The target is a bacterial ester cyclase. The site is a stretch of surface where a loop runs into a helix, flanked by a second loop and a strand, and it offers a mixture of nonpolar side chains, charges and exposed backbone.

Target sequence: MTRDRLAERYRAYIDCLNRQDWARLGDFVHDRVRYNDVQIGLDGYLRMLEGDFLAIPDLRFEIERLLVDPPGVACRLHFDCTPSGRLFGIPVNGQRVRFAENVFYEFEDERIAGVWSVIDKAAVAAQVQVAPPSS

Starting binder, a helical miniprotein of 90 residues: SEEEEQRELEEQKKKLTKVLEEAKRLVDEDEELSEEEKEERRKYIAKWKKDLKEAKNFKEMEKVVAEMYAIGNEFGMQIYKIMKAMGPLN

Here is the predicted structure of the unmutated complex.
């Protein structure tokens, strides 16, 4: 797969996520996909994404930086969203937050087979208002 | 090899177990949950730790992972959010 085709495919994957087109997810994600060195499989990956959108109803994946070197992709994703409760163990509780995720991907058979994700949780923690004290 | 695959499986199970242990700590420390809600969450975590320990292959482990992410009610979403917060800290 060429650099341009892989970049185009990755952007299509992000569009698929933003449309929540779960029926098409298997076109982009390998059946035995590994997430942060654990083989969670396509069903696990789907459930993780469904959970993300339930936790953050206005979630949108925005590509901030994209580097492509087949079969690898490195991406910096930007989020500007309103989590409904806790996010990454942090009590966000409906506050709007901005943060980044840096992700490395490895493709196999034109599908994502490996994902290594690091989320800037410190940025979320720094923005969070503590829930009002109980009376 | 079969031996290498089994070693890799056990390594991944160990990572998942650490995620569940942190999730339990966060549930225990939560100041907004009722004690009844905390106990229900502890039961889910205990079940997953047991199922994970008993998983013999990657398919069985994947099933546990899918269940962990598939909790679809409000407090199940809080457990999912806590577990997601662990990230890759190897």
């Amino acid at each position: 797969m060429t650099r341009d085709r892989l970049a185009e495919r990755y952007r299509a994957y992000i569009d698929c996520l933003n449309r929540q087109d779960w029926a098409r997810l298997g076109d982009f994600v390998h059946d035995r996909v590994r997430y942060n060195d654990v083989q969670i499989g396509l069903d696990g990956y789907l459930r993780m994404l469904e959970g993300d959108f339930l936790a953050i109803p206005d979630l949108r994946f925005e590509i901030e930086r994209l580097l492509v070197d087949p079969p690898g992709v490195a991406c910096r994703l930007h989020f500007d969203c309103t989590p409904s409760g806790r996010l990454f163990g942090i009590p966000v509780n409906g506050q709007r937050v901005r943060f980044a995720e840096n992700v490395f991907y490895e493709f196999e058979d034109e599908r994502i087979a490996g994902v290594w994700s690091v989320i800037d949780k410190a940025a979320v923690a720094a923005q969070v208002q503590v829930a009002p004290p109980s009376s | 090899s079969e031996e290498e695959e089994q070693r890799e499986l056990e390594e991944q199970k160990k990572k998942l177990t650490k995620v569940l242990e942190e999730a339990k700590r966060l549930v225990d420390e939560d100041e907004e949950l009722s004690e009844e809600e905390k106990e229900e969450r502890r039961k889910y975590i205990a079940k997953w730790k047991k199922d994970l320990k008993e998983a013999k292959n990657f398919k069985e482990m994947e099933k546990v992972v899918a269940e962990m992410y598939a909790i679809g009610n409000e407090f199940g979403m809080q457990i999912y959010k806590i577990m997601k917060a662990m990230g890759p800290l190897n």

At the outset, binder helix 1 lies against the target loop around Val38 and Gln39. Helix 3 runs from that loop to the target's Arg47 and Met48, and helix 4 meets its Met48 and Asp52. All structures and changes in binding described here are computed from modelled interfaces, not measured. Each trial is compared with the parent sequence, the best design up to that point.

The first trial pairs E8M with A70G and is predicted to leave stability about the same. Methionine gives up the salt bridge from binder Glu8 to target Arg34, while Gly70 only grazes target Arg47. The bridge may be dispensable, or new contacts from helix 4 may offset its loss. Neither replacement is kept.

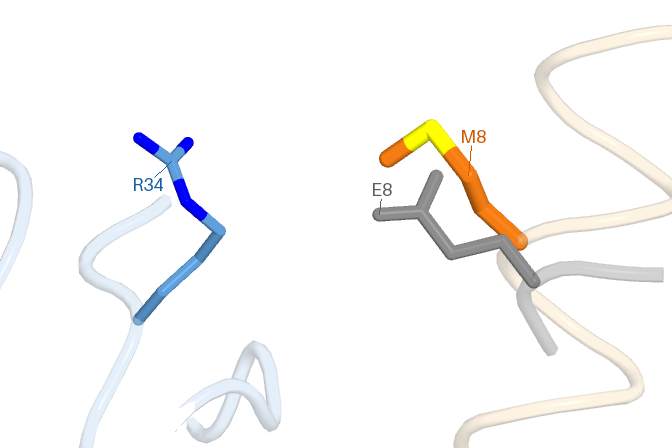
E8M beside target Arg34, with the old side chain in gray, the new one in orange and the target in blue. Only one of the repeated predictions is pictured each time, with dashes for its possible hydrogen bonds; only those that persist from model to model count as bonds in the text.

K81Q is predicted to stabilize the complex strongly. On binder helix 4, lysine merely brushes target Phe88 and Gly89, whereas glutamine hydrogen-bonds to the backbone of Arg86 and Phe88. An amide can both donate and accept hydrogen bonds, which probably suits this exposed loop. The variant becomes the parent sequence.

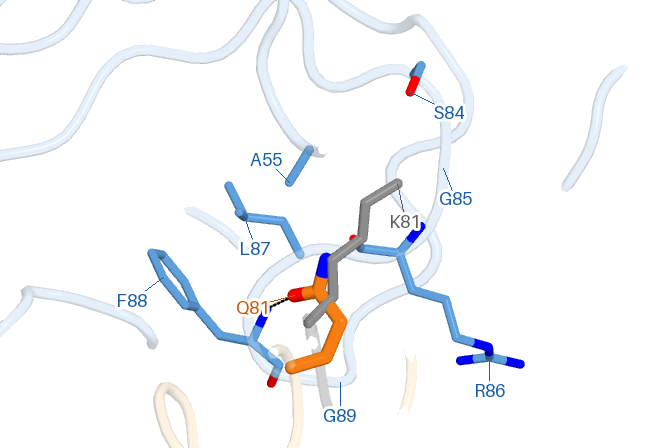
K81Q with target Ala55 and the loop from Ser84 to Gly89.

E11R makes little predicted difference and is set aside. Neither glutamate nor arginine holds a lasting contact with the target from this position on helix 1.

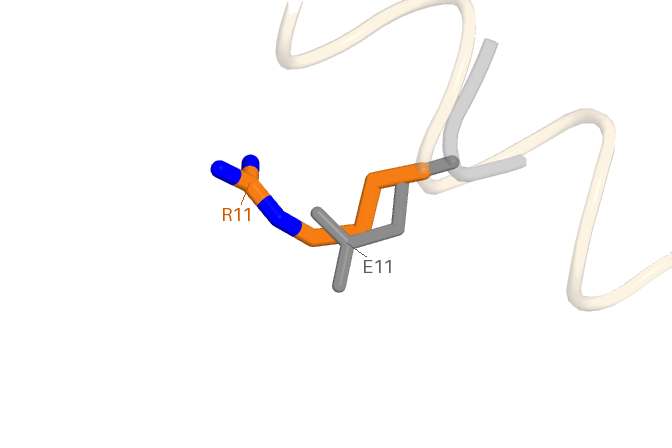
E11R, with no target residue near enough to show.

With Q81M, the model predicts a destabilized complex. Methionine rests against target Phe88 but cannot reproduce the amide's backbone hydrogen bonds, and binder Tyr69 and Lys84 lose their packing on target Met48. Nonpolar contact seems a poor substitute, and Gln81 stays.

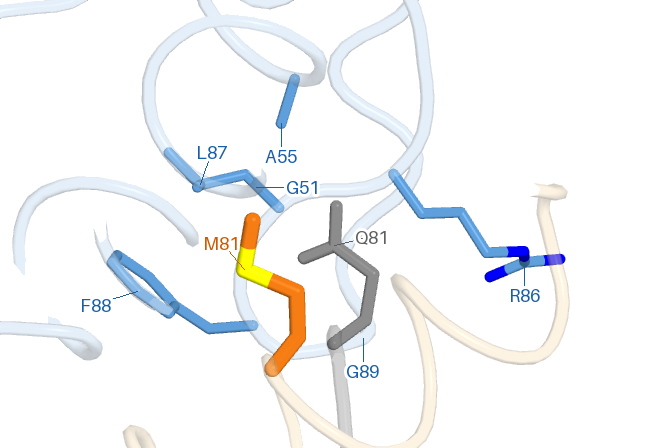
Q81M facing target Arg86, Leu87, Phe88 and Gly89.

The replacement M86Q is computed to be roughly neutral. The methionine on helix 4 only skims target Lys121, and glutamine finds no stable partner, so there is little to lose. The parent sequence is unchanged.

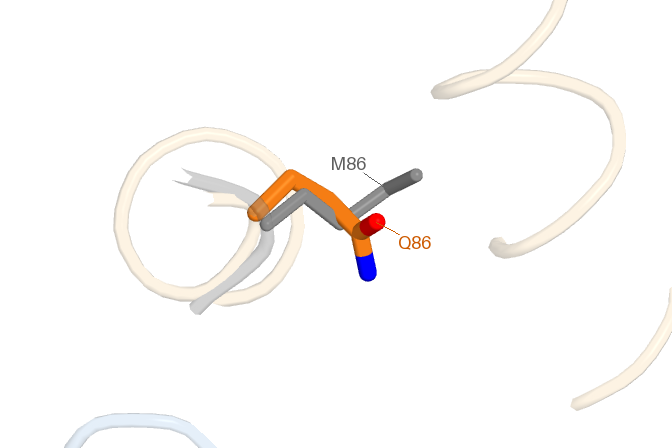
M86Q, with no target residue in drawing range.

Q12Y is predicted to destabilize the complex severely. Binder Gln12 fits against target Asp37 and Val38 and hydrogen-bonds to the backbone of Gln39. The tyrosine variant cannot be placed with confidence, so a poor fit of the larger ring is only a conjecture. Glutamine remains.

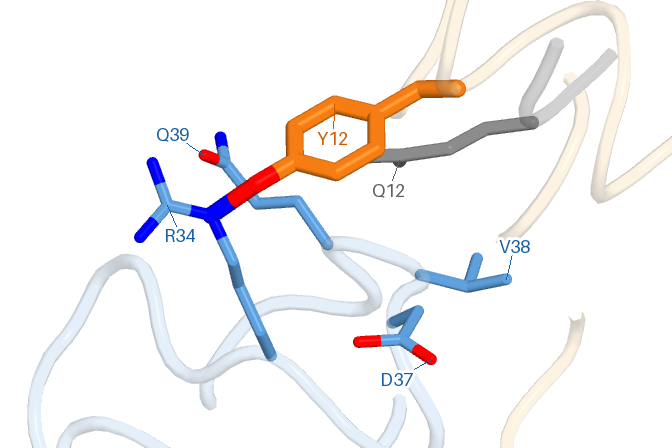
Q12Y among target Arg34, Asp37, Val38 and Gln39.

Together, E8D and E62S are expected to destabilize the complex, and both are dropped. Aspartate preserves the salt bridge to target Arg34. On helix 3, Glu62 hydrogen-bonds to target Gln39 and lies along Gln39, Ile40 and Gly41, while the short serine offers just a bond to the Gln39 backbone. The lost packing is a plausible cause, though the trial does not separate the two replacements.

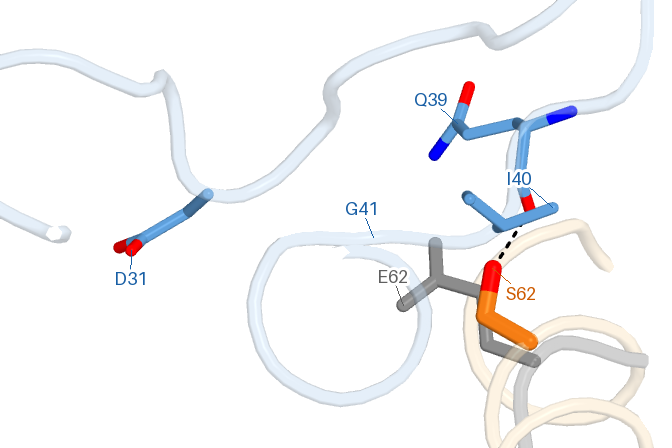
E62S next to target Gln39, Ile40 and Gly41.

Combining E62S with Q81Y brings a large predicted destabilization. Serine again reaches only the backbone of target Gln39, and tyrosine leans on target Leu87 and Phe88 without glutamine's hydrogen bonds. Binder Tyr80 also loses contacts with the target helix. The cost may be spread over several sites, and the pair is discarded.

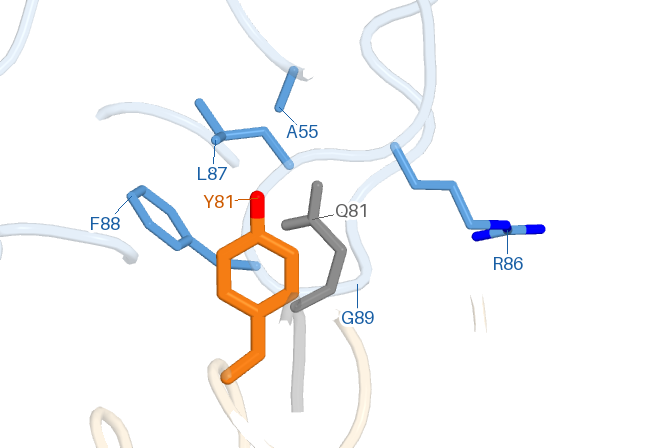
Q81Y by target Ala55 and the loop from Arg86 to Gly89.

Y69F with L89D is predicted to stabilize the complex greatly. Phenylalanine covers target Gly44, Arg47 and Met48 just as tyrosine does, and binder position 89 has no persistent contact before or after. Elsewhere, binder Met83 gains packing on target Tyr35 and Val38, while Gln81 loses its bond to target Arg86. Shedding a hydroxyl may make the ring easier to bury, but the contacts neither explain the size of the gain nor assign it to one replacement. Both enter the parent sequence.

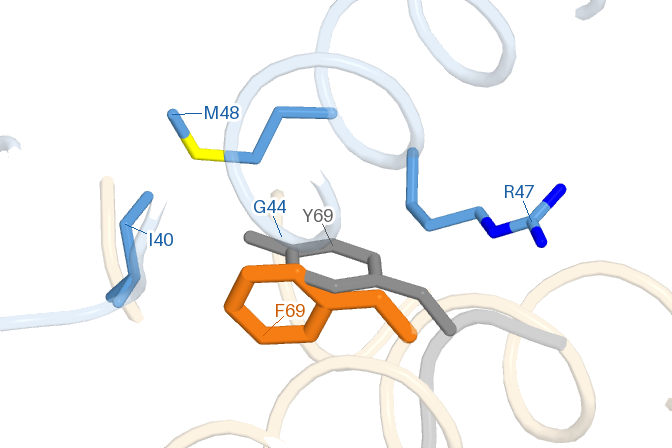
Y69F over target Ile40, Gly44, Arg47 and Met48.

Under M83F, predicted stability hardly moves. The ring keeps methionine's contacts with target Tyr35 and Val38 and extends to Ile40 and Met48. Touching more of the target brings no evident benefit here, and Met83 is retained.

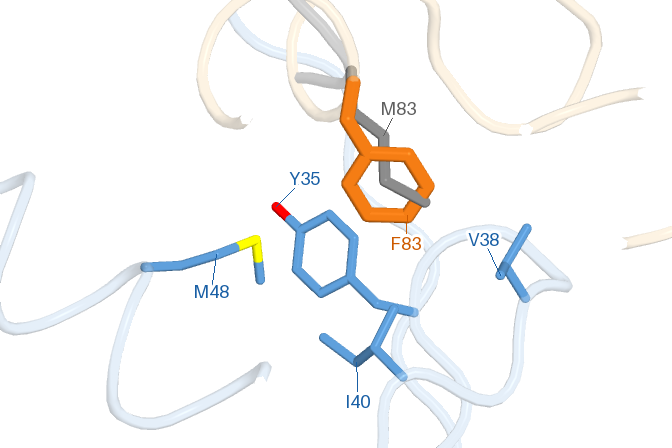
M83F amid target Tyr35, Val38, Ile40 and Met48.

Y80H leaves the modelled complex about as stable as before. Binder Tyr80 lies on target Met48, Gly51 and Asp52 and hydrogen-bonds to the backbone of the last two. Histidine still covers Met48 and Gly51 and bonds to Asp52, so a smaller polar ring apparently serves the same purpose. The parent sequence keeps tyrosine.

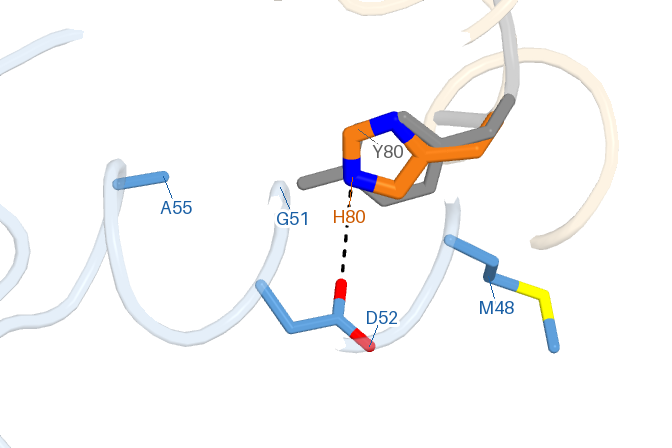
Y80H against target Met48, Gly51, Asp52 and Ala55.

E11R, now made in the parent sequence carrying Phe69 and Asp89, is predicted to stabilize the complex. Position 11 still has no regular partner. However, binder Lys15, Asn73 and Gln78 gain hydrogen bonds to the backbone of target Asn36, Arg47 and Arg86 respectively, as Lys15 gives up a salt bridge to target Asp37. Given the earlier neutral result, the effect appears indirect and dependent on the surrounding sequence. Arg11 is carried forward.

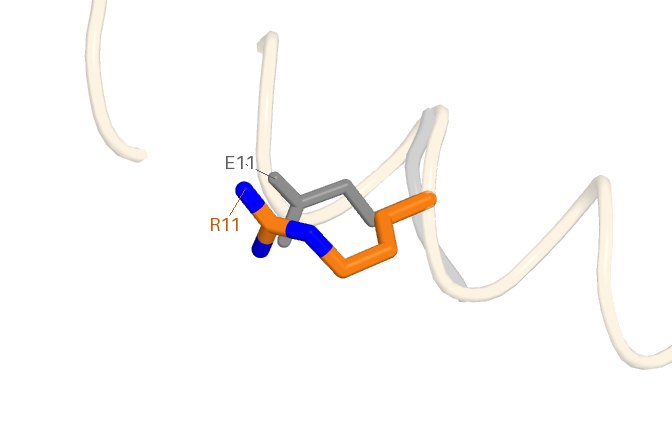
E11R, with no target residue close enough to appear.

The model expects P88H to destabilize the complex sharply. Pro88, in the binder's terminal loop, nestles among target Asn36, Trp116, Ser117 and Val118, of which histidine keeps only Val118. Several hydrogen bonds elsewhere vanish too. The compact proline probably both fills this spot and restrains the loop, and it stays.

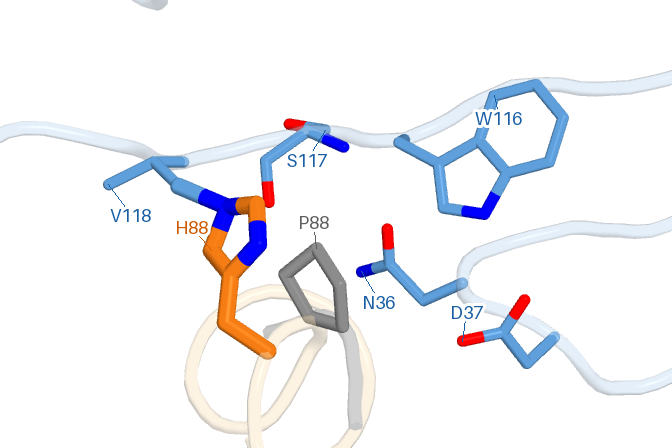
P88H near target Asn36, Trp116, Ser117 and Val118.

Q81K, a return to the starting residue, is predicted to destabilize the complex and is not adopted. Lysine packs against target Leu87 and Phe88 as glutamine does, but lacks the bond to the Phe88 backbone. Binder Gln78 also lets go of target Arg86. Again, hydrogen bonding to this loop seems to matter more than packing alone.

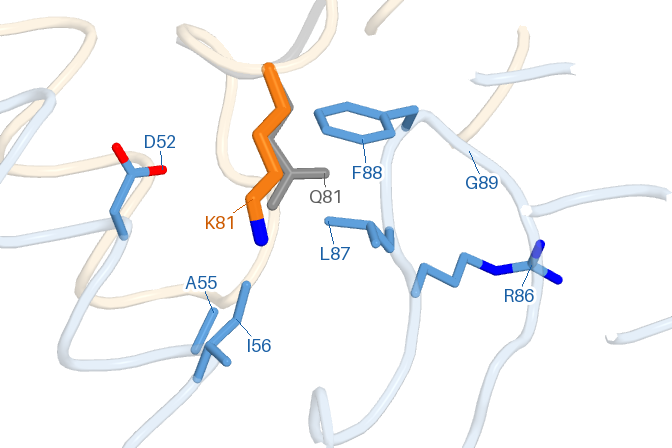
Q81K alongside target Arg86, Leu87 and Phe88.

For Y80R, the prediction is destabilization. Arginine still lies across target Met48 and Gly51 but loses tyrosine's hydrogen bonds to Gly51 and Asp52, and no salt bridge to Asp52 replaces them. An opposite charge is apparently not enough without suitable geometry. Tyr80 is kept.

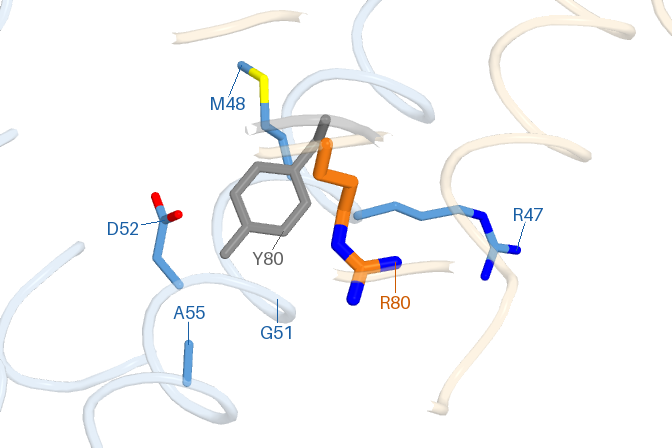
Y80R with target Arg47, Met48, Gly51 and Asp52.

E62S and F69E together are computed to destabilize the complex heavily. Serine scarcely reaches target Gln39, and Glu69 contacts target Gly44, bonding to its backbone, but abandons Met48. Binder Phe58, Met61 and Val65 also lose their packing on target Gln39 and Ile40, which suggests that much of helix 3 loosens. Neither replacement is taken up.

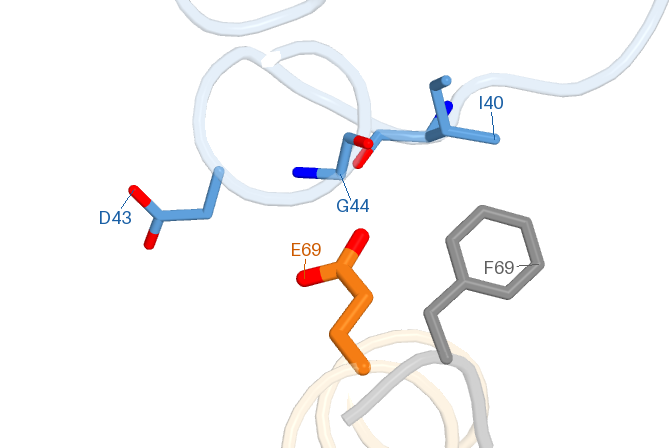
F69E near target Ile40, Asp43 and Gly44, with the old binder superimposed on the new pose.

P88N is predicted to destabilize the complex markedly. Asparagine hydrogen-bonds to the backbone of target Ile119 but gives up all of proline's packing on Asn36 and the strand from Trp116 to Val118. As with histidine, the loss of that close fit is the likely cause, and the binder keeps Pro88.

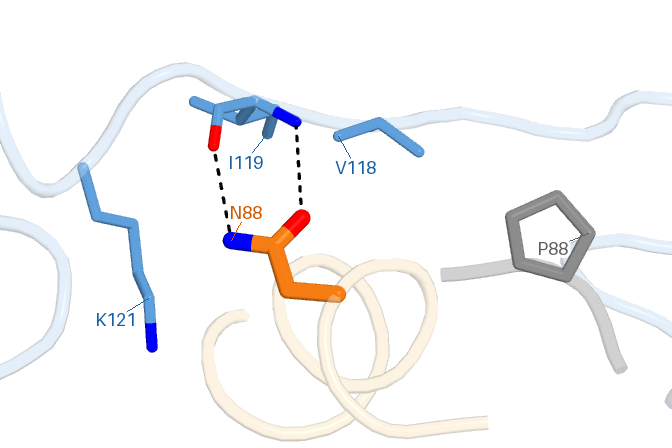
P88N beside target Val118, Ile119 and Lys121, with the old binder overlaid on the new pose.

The pair G72A and M77V is expected to destabilize the complex, so the parent sequence stands. Neither position, one in helix 3 and the other in the following loop, holds the target consistently before or after. Binder Ala70 nonetheless loses touch with target Arg47, and Gln78 with target Arg86. The contacts give no direct explanation.

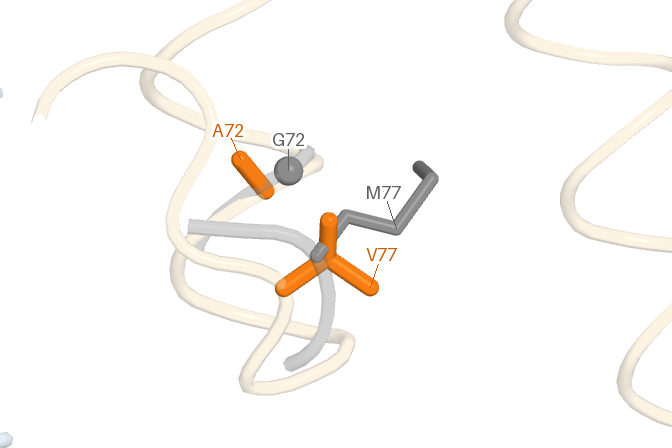
G72A and M77V, with no target residue within drawing distance.

Making Q78M and Y80E together destabilizes the modelled complex by a wide margin. Met78 cannot keep glutamine's bond to the backbone of target Arg86. Glu80 retains packing on target Met48, but loses tyrosine's hydrogen bonds and sets a negative charge beside target Asp52. Repulsion and lost bonds may both contribute, and neither replacement is adopted.

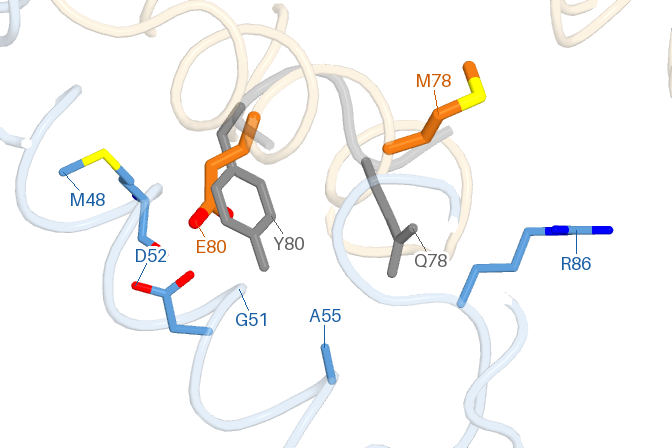
Q78M and Y80E with target Met48, Gly51, Asp52 and Arg86.

The best design overall carries E11R, Y69F, K81Q and L89D. Its complex is predicted to be far more stable than the starting one, and its interface is modelled with confidence.

Final binder sequence: SEEEEQRELERQKKKLTKVLEEAKRLVDEDEELSEEEKEERRKYIAKWKKDLKEAKNFKEMEKVVAEMFAIGNEFGMQIYQIMKAMGPDN

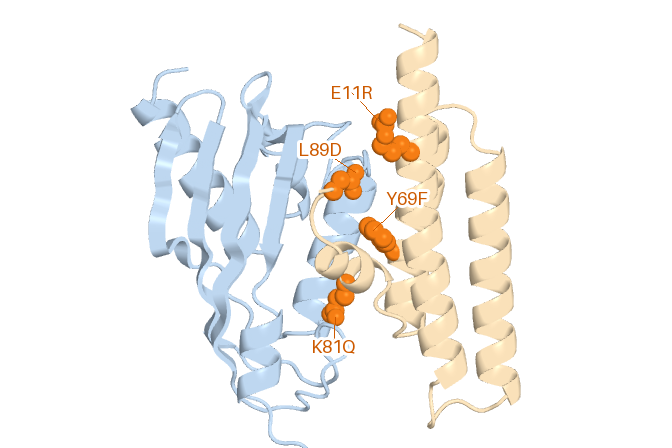
The whole final complex, with the target in pale blue, the binder in pale orange and the side chains that differ from the start as orange spheres.

Against this target, the predictions favor a binder that pairs close packing with hydrogen bonds to exposed backbone. Glutamine at binder position 81 suits the target loop around Phe88 better than lysine or methionine. Position 80 favors a ring that can hydrogen-bond, tyrosine or histidine, over target Met48, Gly51 and Asp52, and position 88 favors proline against the target strand. Binder Gln12 and Glu62 hold the target loop around Gln39, with a large nonpolar residue at position 83 covering target Tyr35 and Val38. Phe69 on the target helix is favored too, though only tested together with Asp89, and the benefit of Arg11 depends on context.

The predictions argue against tyrosine at binder position 12, arginine at 80, and histidine or asparagine at 88. Serine at 62 and glutamate at 69 or 80 also look unfavorable, although that evidence comes only from paired replacements.